Scientist: What is the starting design, and how does it sit on the target? The target is an HdeA/HdeB family protein from Alphaproteobacteria: MYRYAFIAMLAASPLAAAETKEQSCQYQSDVVAAIQQARLDRVKERDVPAAVAATNPTWPASYNNAIPLIAPWVYQQKMGDIRNKDLSEAWLELCLKQ

The binder is a nanobody: EVQLLESGGGLVQPGGSLRLSCAASGRSISGYIMAWFRQAPGKERELVSEIMTSSFTNYADSVKGRFTISRDNSKNTLYLQMNSLKPEDTAVYYCNAKNLVNFFGRSYWGQGTLVTVSS

The predicted pose of the binder on its target:
């Protein structure tokens, strides 16, 4: 039976995590910021993935897979909060605490 | 991994108050978006309130001004203070934690606590 000590690196999880936690959280918060901006621009929720992609983002393309998961949450917030609060800053803070 | 256990539900008269607690175990909730949902008989589960940070909270219109969500990360506990309760608030209330690190939108749910508002 192989120990995962070596592989476990483990192939299993974190190869996507070649980035540091800080880098990952920053990329996630940038995705959130782009979605928040799309909502400020009145982009319909179903069009958000294409609209964000059209901005030619600098984050690794795998982070685009999170857009359809995060966008519904951003779009259920009150518009006053979208105009007046920085979701990406709050996301970054929570991500770093995980 | 994260277990959520709600408490504080019960029978209360209209106009009364209850405070729900959600004790988390297994992991700290400090990095999670926490929420309360409720499900009345025959209805779909609906968001009642959510908290990202102490200054970023959301409420369903039907509970705004009557319910207050809060979290105490040092006690690993989420709260819902419910005031001016109405029969329409009768439901099973569920605690929910959204995992930010996992982009798949995975949620953790408690088993629920029943709130009945009846004269």
């Amino acid at each position: 039976m192989y120990r995962y000590a070596f592989i476990a690196m483990l192939a299993a999880s974190p190869l996507a995590a070649a980035e540091t936690k800080e880098q990952s959280c920053q990329y996630q918060s940038d995705v959130v910021a782009a979605i928040q901006q799309a909502r400020l621009d009145r982009v319909k929720e179903r069009d958000v993935p294409a609209a964000v992609a059209a901005t030619n983002p600098t984050w690794p393309a795998s982070y685009n897979n999170a857009i359809p998961l995060i966008a519904p949450w951003v779009y259920q917030q009150k518009m006053g909060d979208i105009r007046n609060k920085d979701l990406s800053e709050a996301w970054l803070e929570l991500c770093l605490k995980q | 991994e994260v277990q959520l256990l709600e408490s504080g539900g019960g029978l209360v008269q209209p106009g009364g108050s209850l405070r729900l607690s959600c004790a988390a175990s297994g992991r700290s909730i400090s990095g999670y978006i926490m929420a309360w949902f409720r499900q009345a008989p025959g209805k779909e589960r609906e968001l009642v309130s959510e908290i990202m940070t102490s200054s970023f909270t959301n409420y369903a219109d039907s509970v705004k001004g009557r319910f207050t969500i809060s979290r105490d990360n040092s006690k690993n506990t989420l709260y819902l203070q419910m005031n001016s309760l109405k029969p329409e608030d009768t439901a099973v209330y569920y605690c929910n934690a959204k995992n930010l690190v996992n982009f798949f939108g995975r949620s953790y749910w408690g088993q629920g606590t029943l709130v009945t508002v009846s004269s």

Colleague: Every structure and binding effect here is predicted by computation rather than measured. Numbering is sequential along each chain, not by an antibody scheme.

The binder's I33 in CDR1, M52 in CDR2 and L100 in CDR3 cover a hydrophobic patch on the target's helices, formed by W73, A90, W91 and L94. On one side, binder E50 and N58 hydrogen-bond to target Q77, and framework D61 forms a salt bridge with target K78. Elsewhere, CDR3's F103 and F104 reach target Y63, A66 and L69.

Scientist: What does M52I/T57H/N58Y do in the first round?

Colleague: These CDR2 edits are expected to hurt relative to the parent, meaning the best design so far. M52 lay across the hydrophobic patch, T57 grazed target D81 and K85, and N58 bonded to target Q77. A branched isoleucine and two new rings may fit poorly, but the variant has no reliable pose to show which matters.

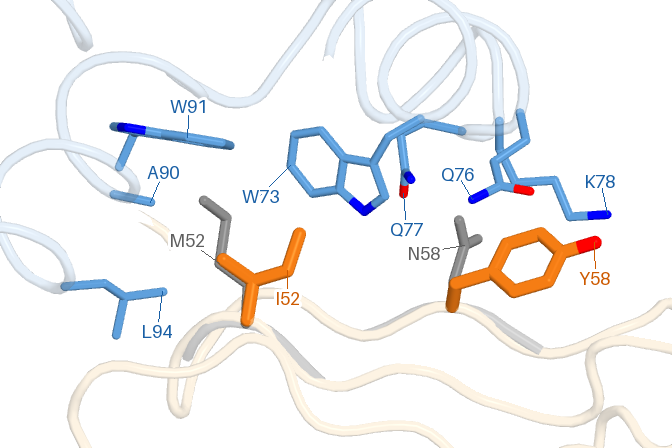
M52I/N58Y overlaid on the parent's pose near target W73, Q77 and W91, with old side chains gray, new ones orange and target residues blue. The close-ups each come from a single predicted structure, whose polar contacts are dashed; a bond that most other predictions lack is treated as absent in the text.

Scientist: What about N102D in CDR3?

Colleague: Predicted affinity decreases. N102 has no steady target contact in this parent, and the variant cannot be placed with confidence. The edit adds a negative charge with little change in shape, but the contacts do not explain the loss.

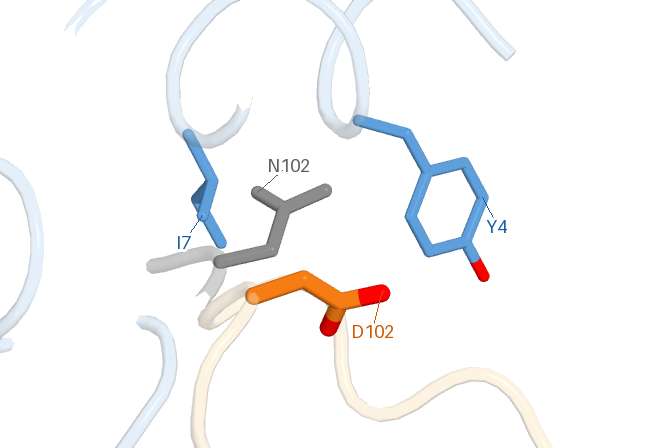
N102D, with target Y4 and I7.

Scientist: How does G31L/F104W/G105S fare?

Colleague: It is predicted to be very damaging. The backbone of G31 in CDR1 hydrogen-bonded to target Q98, F104 rested on target L69, and G105 had no lasting contact. Glycine permits backbone shapes that other residues resist, so losing two could distort the loops, or tryptophan could be too bulky. The variant's placement is too uncertain to tell.

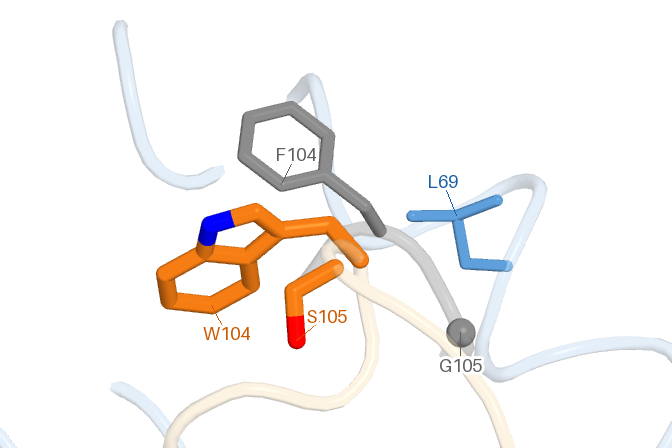
F104W/G105S overlaid on the parent's pose beside target L69.

Scientist: And I33F/S55D/N99S, one edit in each CDR?

Colleague: The modelled interaction gets much weaker, with no dependable pose. I33 sat against target W73, the S55 backbone bonded to target K85, and N99 brushed target Q98. A phenyl ring might crowd the tryptophan, though this round cannot separate that from the other edits.

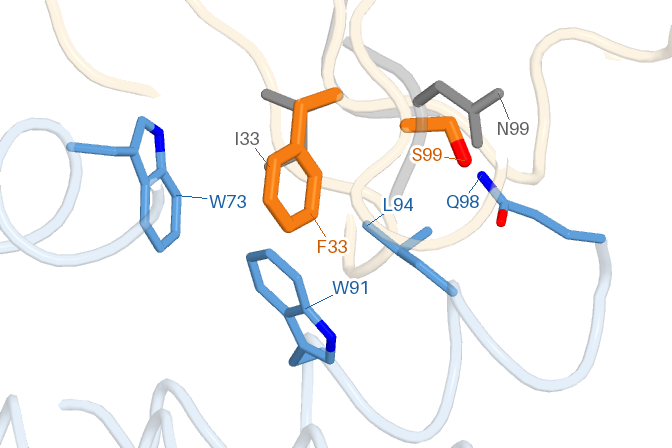
I33F/N99S superimposed on the parent's pose near target W73, W91, L94 and Q98.

Scientist: What happens with G105V alone?

Colleague: It is predicted to be harmful. This CDR3 glycine made no consistent contact, and where the valine would sit is unclear. The cost may be indirect, since a side chain that branches next to the backbone restricts how a loop bends.

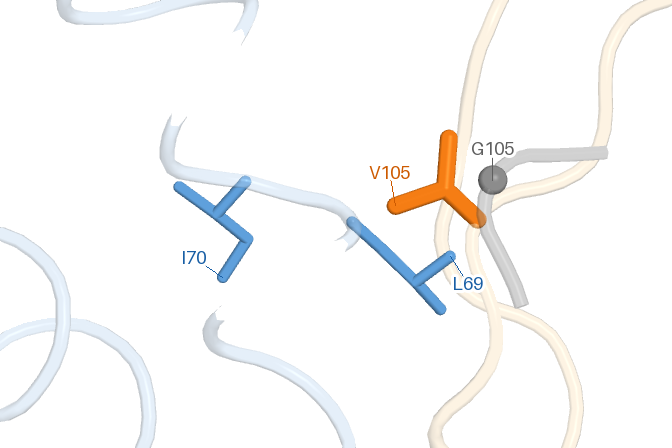
G105V laid over the parent's pose near target L69 and I70.

Scientist: And L100Q, in the same loop?

Colleague: Predicted affinity decreases sharply. L100 nestled against target W91 and L94. Although the variant has no trustworthy pose, the likely problem is polarity: glutamine's amide is costly to bury on a greasy surface with few hydrogen-bond partners.

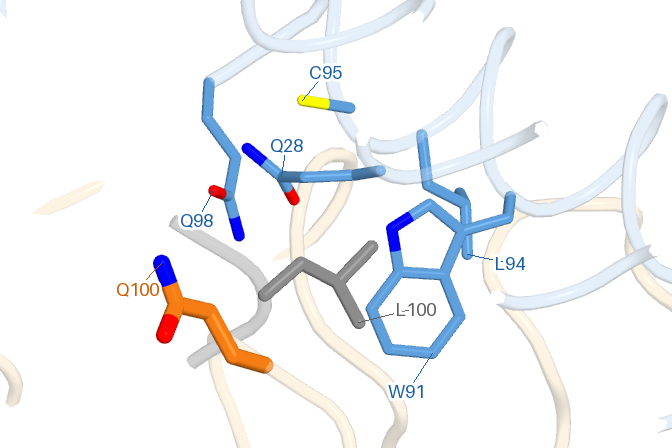
L100Q overlaid on the parent's pose near target W91 and L94.

Scientist: What comes of Y32K/S55Y/F56M?

Colleague: That set is expected to hurt, so the starting design remains the parent. Y32 in CDR1 skimmed target L94 and Q98. In CDR2, S55 made its backbone bond to target K85, while F56 lay against target Q77, K85 and L87. Methionine may replace that flat ring poorly, but with three edits and an unresolved pose, this is conjecture.

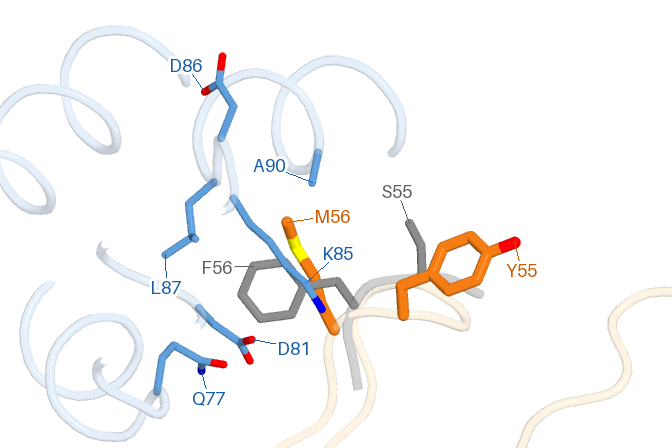
S55Y/F56M, with target Q77, K85 and L87.

Scientist: How about F103H in CDR3?

Colleague: It is predicted to be strongly damaging. F103 fitted against target Q28, Y63 and A66, and no convincing pose emerges with histidine. Histidine is aromatic too, but smaller and more polar, which suggests that this site needs hydrophobic surface as well as a ring.

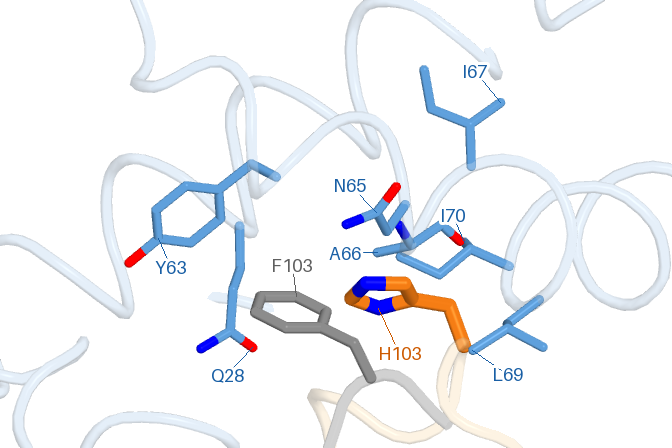
F103H superimposed on the parent's pose near target Q28, Y63 and A66.

Scientist: What does T53S/N58S/F104S do?

Colleague: Predicted affinity increases greatly, and this becomes the parent. In CDR2, position 53 goes from grazing target A90 and E93 to grazing only E93, and position 58 trades its hydrogen bond to target Q77 for light contact with Q77 and D81. In CDR3, S104 only skims target L69.

Other residues adjust. Binder I33 gains packing against target L94, E50 against target W73, and F56 against target A90. Meanwhile F56 leaves target Q77, and S55 loses its bond to target K85. Smaller side chains may let the binder settle better on the hydrophobic patch, though no single edit can take the credit.

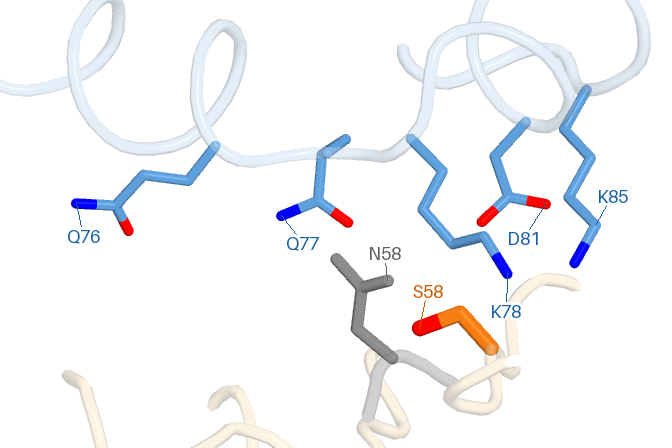
N58S, with target Q77 and D81.

Scientist: On that parent, what about S28T/N102D/S104D?

Colleague: It is predicted to be tolerated, with about no change, and is not carried forward. Position 28 in CDR1 has no steady contact either way, and position 104 still brushes target L69. In this parent N102 hydrogen-bonds to target Q28 through both backbone and side chain. D102 keeps those bonds and adds a salt bridge to target K21. The cost of stripping water from the charges, or the accompanying edits, may offset that bridge.

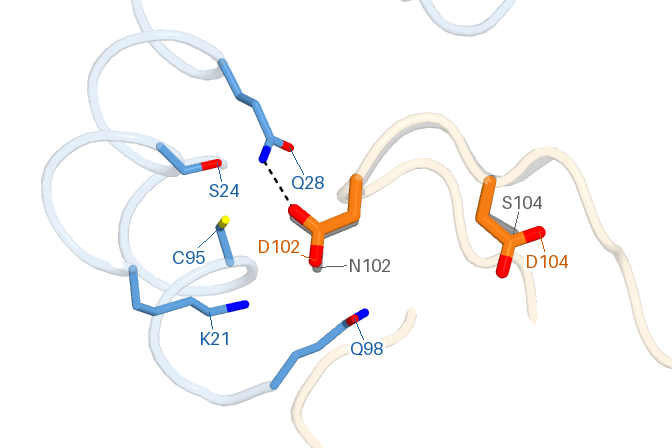
N102D/S104D, with target K21, S24 and Q28.

Scientist: Where does S55G/S58N/K98Y lead?

Colleague: The modelled interaction gets far weaker, and the binder sits differently. Its CDR3 residue K98 lightly touched target W73, whereas Y98 lies against target N65, A66 and L69. The restored N58 meets target P72 and bonds to Q76, rather than its former partner Q77. Position 55 has no stable contact before or after. These new contacts apparently do not make up for leaving the parent's arrangement.

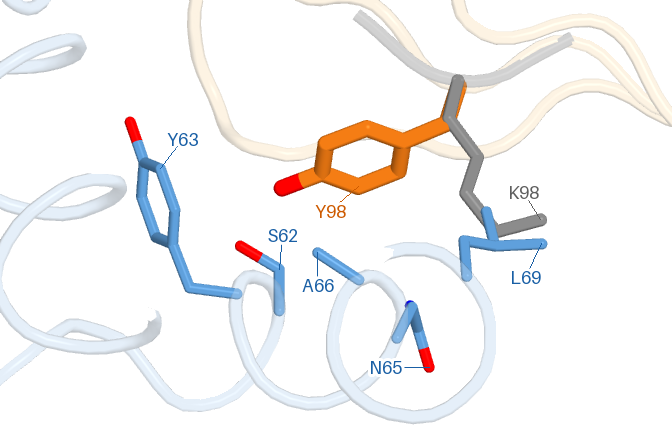
K98Y near target N65, A66 and L69, with the parent laid onto the variant's pose.

Scientist: What is the prediction for M52I/S54G/V101P?

Colleague: It is expected to hurt badly, and no clear pose results. M52 covered target W73, A90 and W91, S54 had no regular partner, and V101 in CDR3 pressed against target W91, C95 and Q98. Proline could bend that loop away, or isoleucine could fit the patch poorly, and both may contribute.

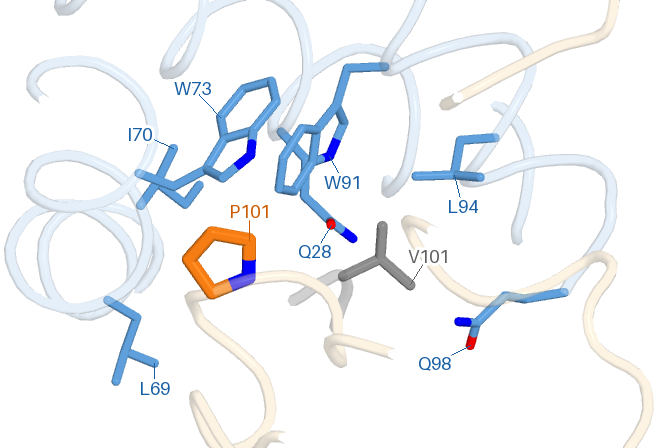
V101P overlaid on the parent's pose near target W91, L94 and Q98.

Scientist: And M52L by itself?

Colleague: That is predicted to be very harmful. Methionine's fit against target W73, A90 and W91 gives way to an uncertain placement. Leucine is also hydrophobic, so shape probably matters: a flexible, unbranched chain can lie between rings where a branched one cannot. Both rounds containing M52I agree with that reading.

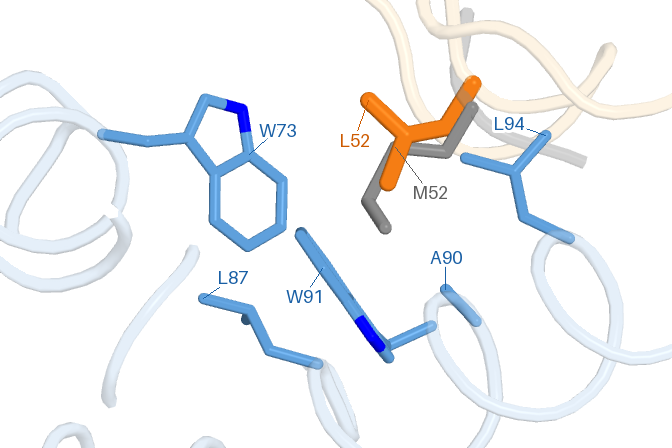
M52L, with target W73, A90 and W91.

Scientist: What does S107E do, toward the end of CDR3?

Colleague: It is predicted to be advantageous, and the edit joins the parent. Neither serine nor glutamate makes a steady target contact, so the interface offers no direct explanation. An effect on loop shape or overall charge is possible.

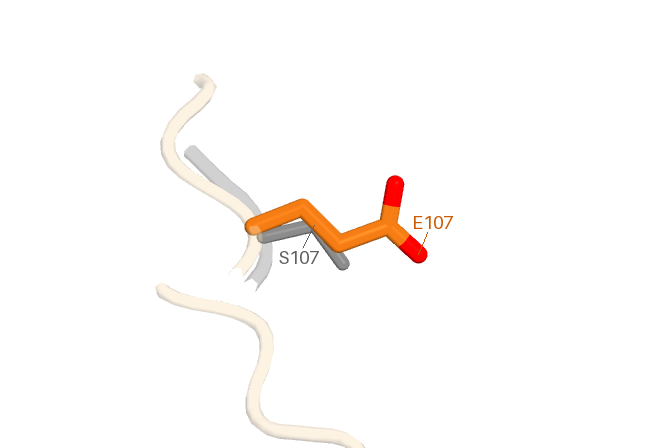
S107E, with no target residue close enough to draw.

Scientist: How does K98Y fare alone?

Colleague: Predicted affinity decreases, so lysine stays. Binder K98 has no persistent contact in this parent. Tyrosine just reaches target L69 and W73, and binder L100 gains packing against L69. The added contacts do not explain the decline, though the ring or the lost charge might disturb CDR3.

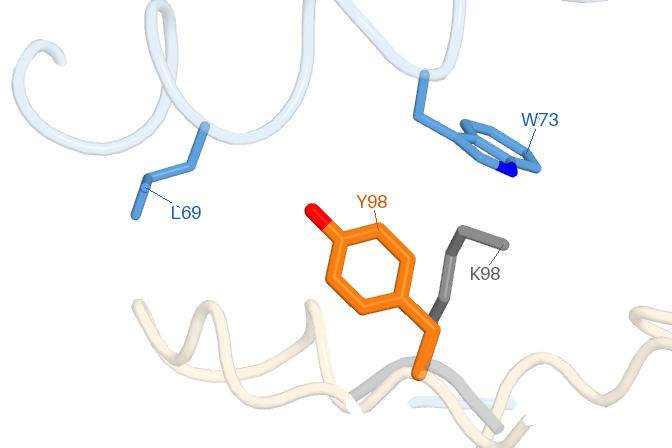
K98Y, with target L69 and W73.

Scientist: What about F56K in CDR2?

Colleague: The modelled interaction becomes much weaker. F56 rested on target K85, L87 and A90, and the variant cannot be positioned reliably. Lysine removes the broad nonpolar face and would bring a positive charge near target K85, either of which could be costly.

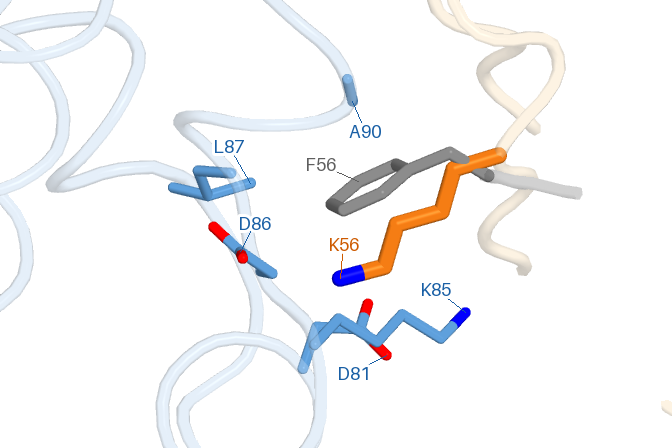
F56K laid over the parent's pose near target K85, L87 and A90.

Scientist: And S30E/E50S/F56G?

Colleague: Together they are predicted to be severely damaging, leaving no credible pose. S30 in CDR1 hydrogen-bonded to the backbone of target K97, and E50 to target W73 and Q77. Serine is probably too short to replace E50, and glycine removes the F56 ring from target K85, L87 and A90. Each edit's share is unknown.

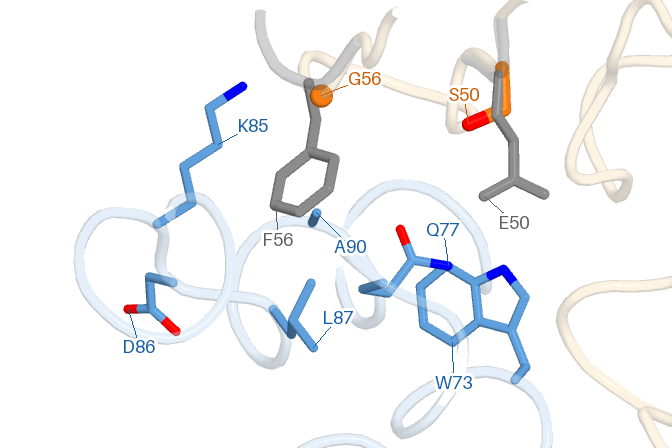
E50S/F56G superimposed on the parent's pose near target W73, Q77, K85 and L87.

Scientist: What happens with G31T/S55G/S58N?

Colleague: Predicted affinity decreases steeply. G31 made its backbone bond to target Q98, S55 had no steady partner, and S58 grazed target Q77 and D81. Threonine could strain CDR1, or asparagine could disturb this parent's fit, but the variant's pose is too doubtful to decide.

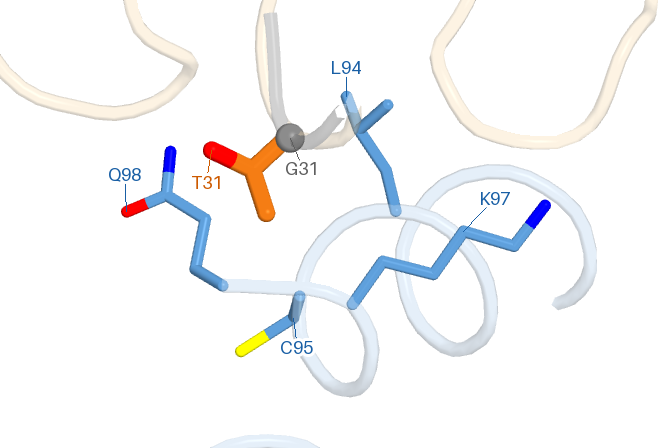
G31T overlaid on the parent's pose near target K97 and Q98.

Scientist: Which design comes out best overall?

Colleague: The one carrying T53S/N58S/F104S/S107E. Its predicted binding is far better than the starting design's, with moderate confidence in the modelled interface. Its sequence is: EVQLLESGGGLVQPGGSLRLSCAASGRSISGYIMAWFRQAPGKERELVSEIMSSSFTSYADSVKGRFTISRDNSKNTLYLQMNSLKPEDTAVYYCNAKNLVNFSGREYWGQGTLVTVSS

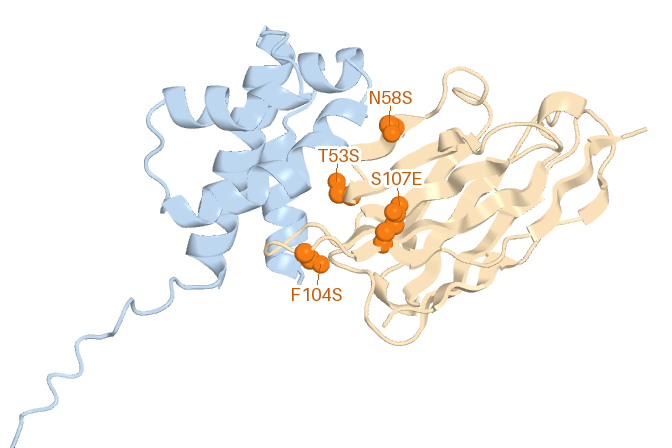
The final complex, with the target pale blue, the binder pale orange and side chains that differ from the start as orange spheres.

Scientist: So what does this target want from a binder?

Colleague: The predictions favor closely fitting hydrophobic side chains, the binder's I33, M52, L100 and V101, over target W73, A90, W91 and L94. Two phenylalanines flank them: F56 against target K85, L87 and A90, and F103 against target Y63 and A66. Single edits most directly support keeping M52, F56, L100 and F103.

Polar contacts surround that core. Binder E50 bonds to target W73 and Q77, G31 and N99 to target Q98, and N102 to target Q28, while D61 pairs with target K78. The predictions also favor serines at binder positions 53, 58 and 104 as a group, and glutamate at 107.

They argue against branching at binder position 52, polar or charged replacements at 56, 100 and 103, tyrosine at 98 and valine at 105, and less certainly against replacing G31. Preserving the fit on the hydrophobic patch appears to matter more than adding contacts around it.